User: The target is a magnesium transporter from Leptospira, or possibly one domain of it: MEDSKNNIIQIQIAESFMKKNTKNRFLEILRKKDRANLRKFISKENYIDWINIYTAPFEERSKIFKKYNITDFTLVFILSESITFNEKILHLGNAIEEIVGREITSIISIIPGKLALYESESEFSGFILSEPWLPKN

The starting design is a 66-residue minibinder: MTEEEAKAAFPEQFPEFLREWEVVKAGIIAHARGLGLSDGEVEEEVRPGFKLFLSRFVEAQRAAAQ

Structure prediction before any mutation:
């Protein structure tokens, strides 16, 4: 994927999911195109704005998949501490198999800026969302 | 398992598998627009998508035989 397209998705992730001060540091790393520092930033697990985002545990994935019309075949963009996965596009099912539960700190962006799967070694692992995921009524 | 091997192993189920794949493939393409992928970039992802779909099919067939 071209650098400009990567930046758009990465900015959307940061705008929706990151704390203000860590977001600015993340955007500076993107501007400098410093991929080693990008992976190091992701590994620190200190940037998610937990107060202002919504979460759902991984076992609720069937409902999330149905609500957002996603499947294991949906293409996802990955920010990861791992050089193997960072800035890659994978099918969601493969991303889950390779990353989830393997202690590889990653943001698996399913719908940029709206829905992601967060794998963490030391914090919450599961879905993160920019809006309530359950339908009202 | 390859496509040819799966066709041979599950000949009665394989035609429906291919029809289902076309629906899944269309969904992959439609979602990729939201990621900003070019047609060429999408085509590069369709093959691993097929491999994943095939592996799920084979798993389901083996589970049904137990």
């Amino acid at each position: 994927m071209e650098d400009s397209k990567n930046n758009i998705i990465q900015i959307q992730i940061a705008e929706s999911f990151m704390k203000k001060n860590t977001k600015n540091r993340f955007l500076e790393i993107l501007r400098k195109k410093d991929r080693a520092n990008l992976r190091k930033f992701i590994s620190k697990e200190n940037y998610i704005d937990w107060i202002n985002i919504y979460t759902a545990p991984f076992e609720e994935r069937s409902k999330i998949f149905k609500k957002y019309n996603i499947t294991d075949f949906t293409l996802v963009f990955i920010l990861s501490e791992s050089i193997t996965f960072n800035e890659k596009i994978l099918h969601l099912g493969n991303a889950i198999e390779e990353i989830v539960g393997r202690e590889i700190t990653s943001i698996i962006s399913i719908i940029p800026g709206k829905l992601a799967l967060y794998e963490s070694e030391s914090e919450f692992s599961g879905f993160i969302l920019s809006e309530p995921w359950l339908p009202k009524n | 398992m390859t496509e040819e091997e799966a066709k041979a192993a599950f000949p009665e189920q394989f035609p429906e598998f291919l029809r289902e794949w076309e629906v899944v493939k269309a969904g992959i393409i439609a979602h990729a627009r939201g990621l900003g992928l070019s047609d060429g970039e999408v085509e590069e992802e369709v093959r691993p998508g097929f491999k994943l779909f095939l592996s799920r099919f084979v798993e389901a067939q083996r589970a049904a035989a137990q």

How does it sit on the target?

Expert: It has no dependable predicted placement. Every structure and outcome here is computed, not measured.

User: What does L52I do, in the binder's third helix?

Expert: It is predicted to be harmful. Isoleucine moves the side chain's branch closer to the backbone, but neither version docks convincingly, so contacts cannot explain the result.

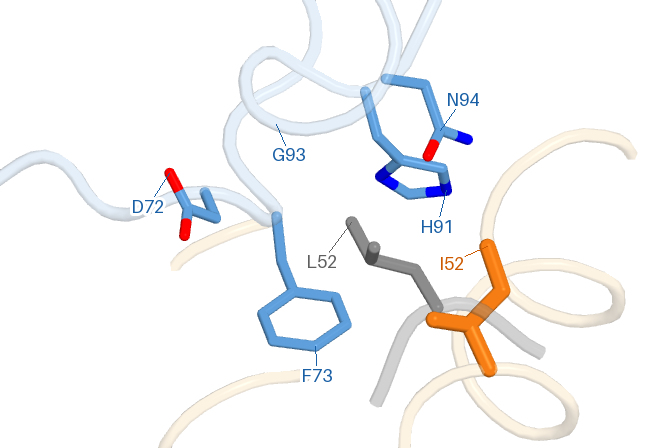
L52I near target Asp72, Phe73 and His91, with the old side chain gray, the new one orange and target residues blue. The close-ups each come from a single predicted structure, whose polar contacts are dashed; the text follows the consensus of the predictions, so the two can differ.

User: And L52T?

Expert: This mutant is also a poorer predicted binder. Threonine is smaller and more polar, but again there is no reliable interface to interpret. The starting design remains the reference for comparisons.

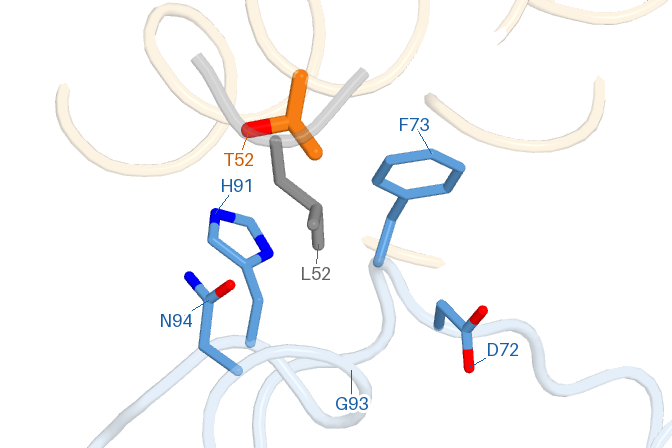
L52T with target Asp72, Phe73 and His91.

User: What about H31Q, in helix 2?

Expert: The calculation strongly favors it. With histidine the placement is uncertain, whereas Gln31 hydrogen-bonds to the backbone of target Phe73 and Leu75 and rests against Thr74 and Leu75. Its flexible amide can both donate and accept hydrogen bonds, which probably suits this exposed backbone. This mutant becomes the reference.

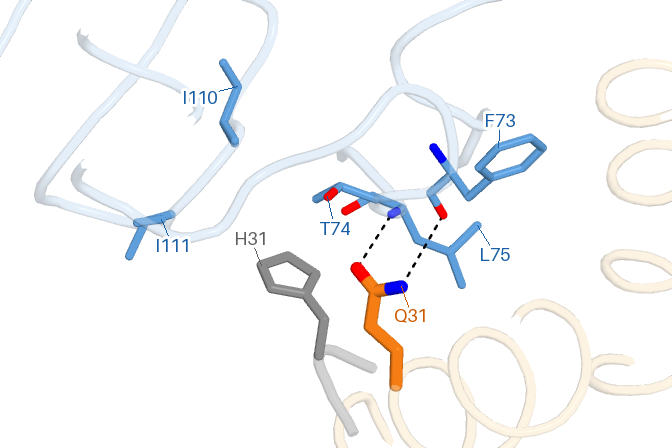
H31Q with target Phe73, Thr74 and Leu75.

User: What happens with Q31L?

Expert: It is predicted to be very harmful, and the design loses its defined placement. Leucine is similar in size but cannot make glutamine's side-chain hydrogen bonds. Alongside the histidine result, this suggests the position needs polar groups in a particular geometry.

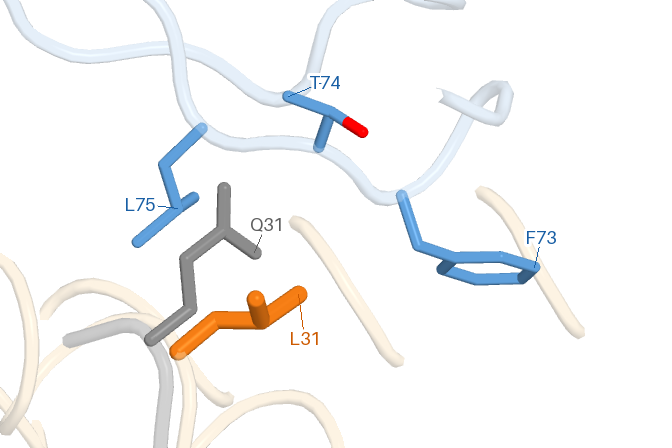
Q31L with target Phe73, Thr74 and Leu75.

User: How does L52S fare on the Gln31 reference?

Expert: It is a much poorer predicted binder. Leu52 here lies against target Asp72 and Phe73, while the serine mutant has no trustworthy docking. A small hydroxyl side chain probably leaves that surface uncovered.

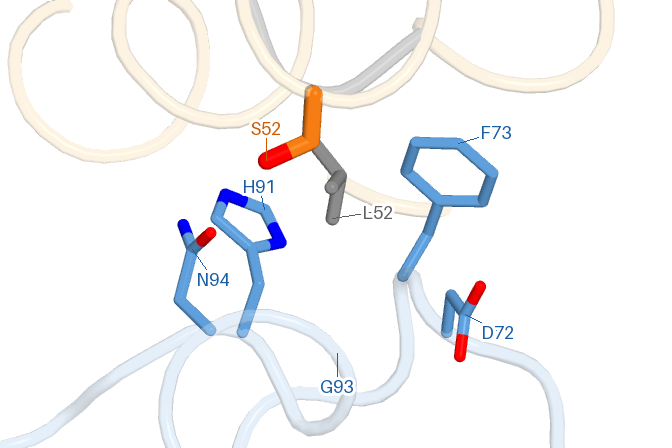
L52S laid onto the reference's pose, with target Asp72, Phe73 and His91.

User: And L52N?

Expert: The calculation strongly disfavors it, and the placement again becomes uncertain. Asparagine is closer to leucine in size, but would put a polar amide against the target's Phe73 ring. Since isoleucine and threonine also fall short in the starting design, both leucine's shape and its hydrophobicity seem to matter.

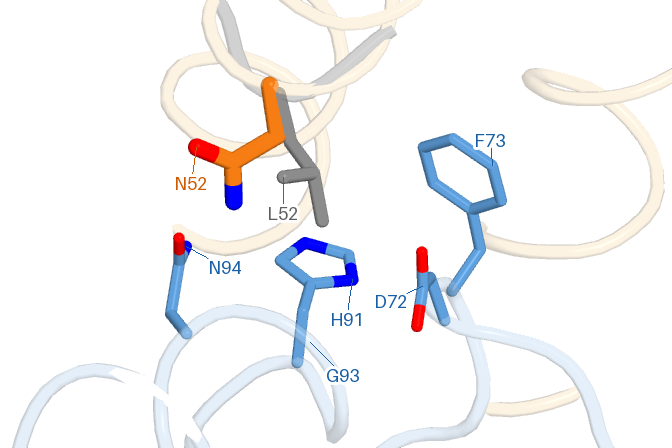
L52N laid onto the reference's pose, with target Asp72, Phe73 and His91.

User: What does R56N do, one turn further along?

Expert: It is predicted to be severely harmful. Arg56 forms a salt bridge with target Asp72, and with the shorter, neutral asparagine no clear docking remains. The charge pair likely helps hold this end of the helix in place.

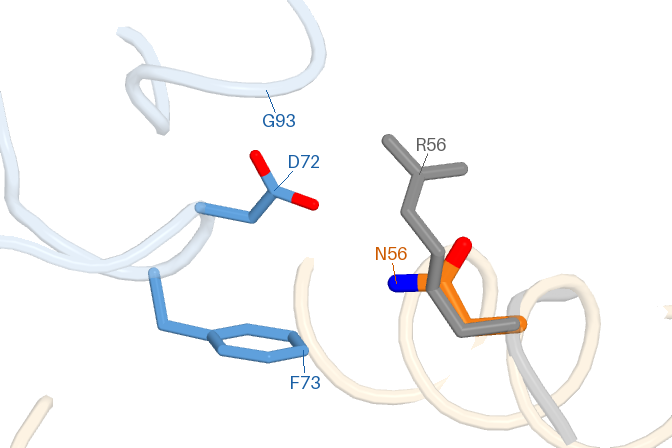
R56N laid onto the reference's pose, with target Asp72, Phe73 and Gly93.

User: What about F53H, in the same helix?

Expert: It is predicted to be harmless, but no better. Histidine leans on target Phe73 as phenylalanine does, and binder Leu52 gains contact with target His91. Either flat ring appears adequate, and the reference keeps Phe53.

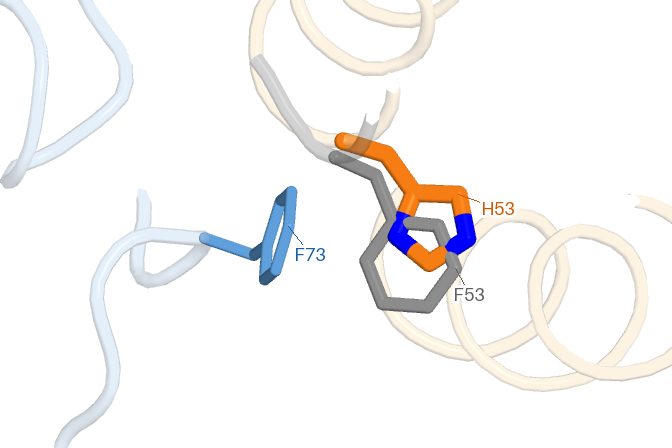
F53H with target Phe73.

User: And V24A, in helix 2?

Expert: This mutant is a far poorer predicted binder. Val24 touches target Phe73, whereas alanine makes no lasting contact, and binder Ile28 loses its hold on the same ring. Valine's extra bulk probably supports a hydrophobic cluster around Phe73.

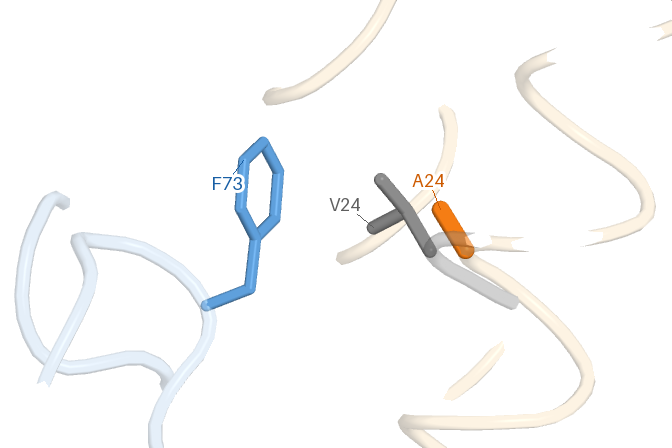
V24A with target Phe73.

User: How does E45M fare, in helix 3?

Expert: It is predicted to be helpful. Glu45 lies against target Leu75, while Met45 nestles against Ile89, Leu90 and His91, keeping the backbone hydrogen bond to His91. A flexible, nonpolar side chain plausibly suits this largely hydrophobic strand surface better than a charged one. The reference now carries H31Q/E45M.

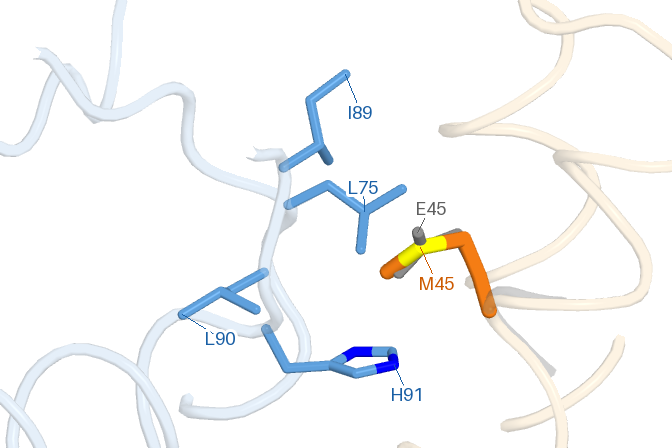
E45M with target Leu75, Ile89, Leu90 and His91.

User: What happens with G34W, in helix 2?

Expert: The calculation is essentially indifferent. Gly34 only grazes target Lys5, and Trp34 hydrogen-bonds to it through the binder's backbone. The large ring itself seems to add little, and Gly34 stays.

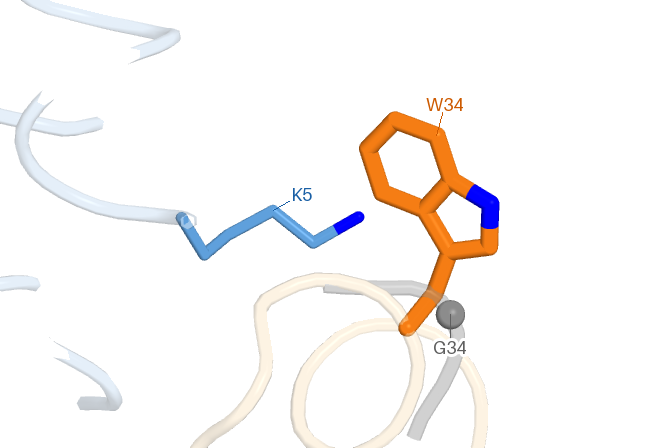
G34W with target Lys5.

User: And E41Y, in helix 3?

Expert: It is disfavored by the calculation. Glu41 has no persistent target contact in the reference, while tyrosine reaches target Ile89. That added packing does not explain the decline, but it shows that a new contact need not help.

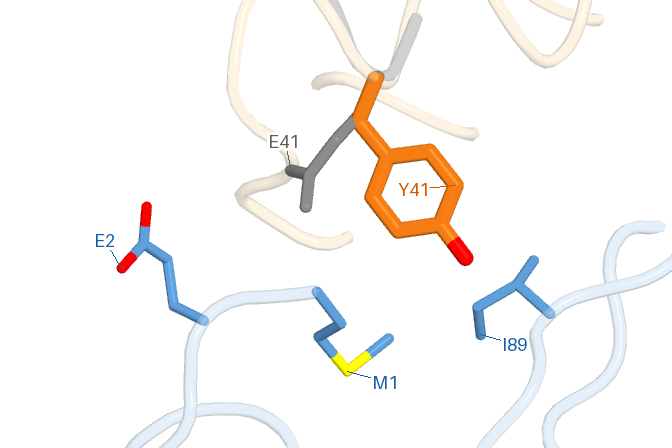
E41Y with target Met1, Glu2 and Ile89.

User: What does G49K do, further along that helix?

Expert: It is predicted to be very harmful. The backbone of Gly49 hydrogen-bonds to target His91, and the lysine mutant has no settled position. Glycine probably lets the helix approach so closely that a long, charged side chain has no room.

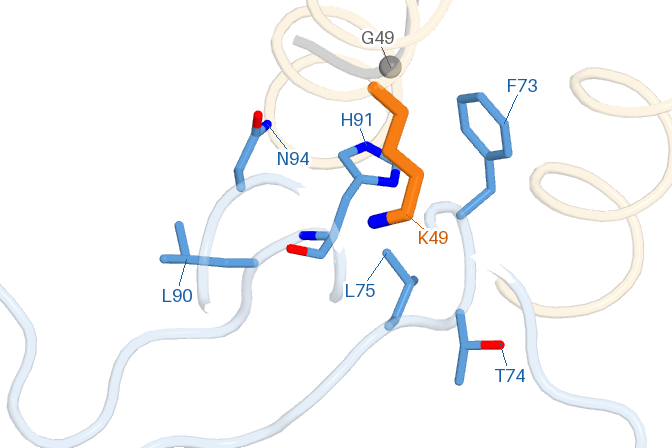
G49K laid onto the reference's pose, with target Phe73, Leu75 and His91.

User: What about A32E, in helix 2?

Expert: The result is a much poorer predicted binder. Ala32 just brushes target Leu75, while glutamate presses against it. Binder Gly34 gains a backbone hydrogen bond to target Lys5, but Met45 and Gly49 both lose theirs to His91. A larger, charged group beside Leu75 may shift the binder and pull helix 3 out of position.

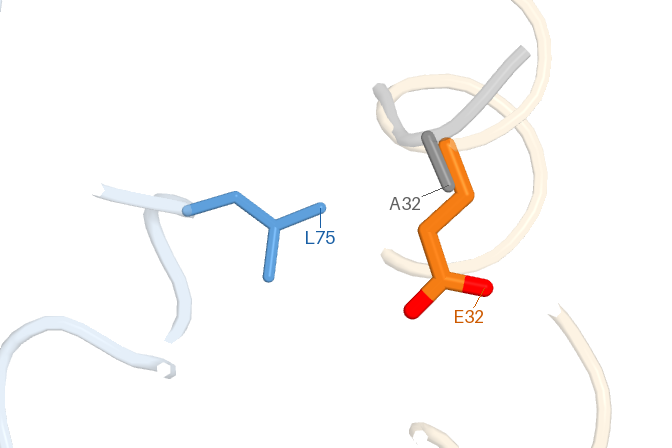
A32E with target Leu75.

User: How does F53H fare with Met45 present?

Expert: Once more it is predicted to be harmless, with no real gain. Both rings sit against target Phe73, so the tolerance holds in this background too. Phe53 is retained.

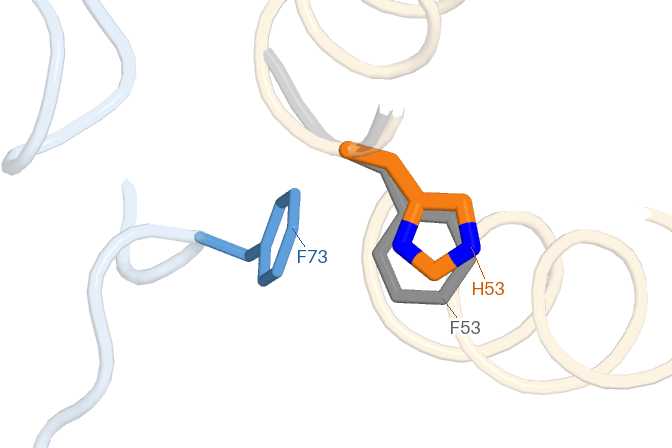
F53H in the Met45 design, with target Phe73.

User: And P48S, in helix 3?

Expert: The calculation favors it. Pro48 simply rests on target His91, whereas Ser48 hydrogen-bonds to it, although binder Met45 gives up its packing on Leu90 and His91. The new bond may outweigh that loss, and removing proline may also relax the helix. The substitution is carried forward.

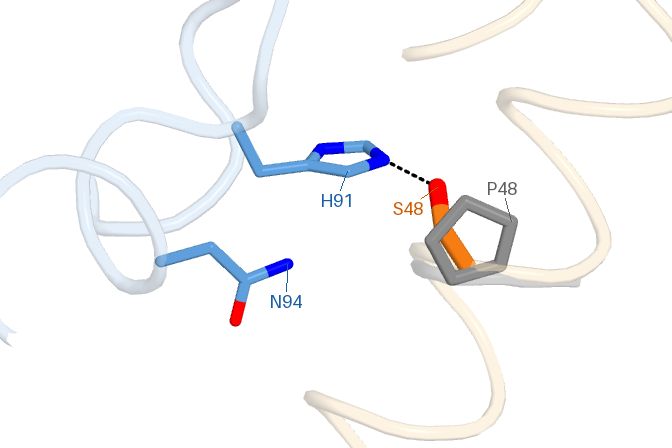
P48S with target His91 and Asn94.

User: Which design is best overall?

Expert: The H31Q/E45M/P48S mutant, a far better predicted binder than the start, with a confidently modelled interface: MTEEEAKAAFPEQFPEFLREWEVVKAGIIAQARGLGLSDGEVEEMVRSGFKLFLSRFVEAQRAAAQ

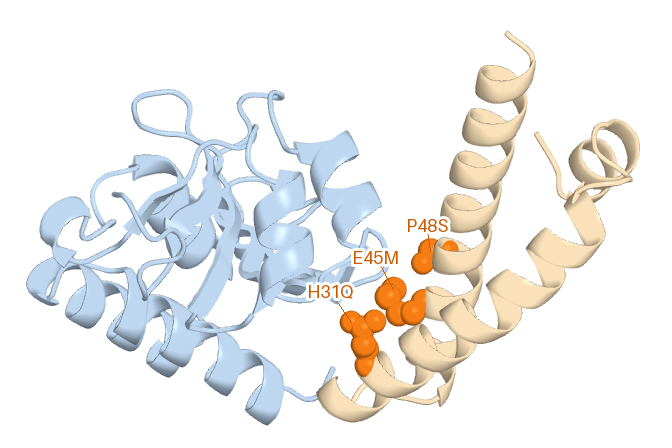
The whole final complex, with the target pale blue, the binder pale orange and the side chains that differ from the start as orange spheres.

User: What does this target want from a binder?

Expert: The predictions favor nonpolar packing around target Phe73 and Leu75, secured by well-placed polar contacts. Binder Val24, Ile28, Leu52 and Phe53 surround Phe73. Valine beats alanine at 24, leucine beats every alternative tried at 52, and 53 accepts phenylalanine or histidine. Binder Leu35 and Met45 cover Leu75 in the final model, with methionine preferred to glutamate at 45.

For polar contacts, the calculation favors glutamine at 31 to bond with the backbone of target Phe73 and Leu75, and arginine at 56, which pairs with Asp72 and, in the final model, Glu97. Target His91 is best served by serine at 48 and by the backbone at 45 and 49. At the edge, binder Leu37 and Glu41 meet target Met1, and glutamate is preferred to tyrosine at 41.

The predictions argue against trading away the Gln31 amide or the Arg56 charge, putting small or polar residues at 52, and placing larger, charged side chains at Ala32 or Gly49, where the fit appears tight.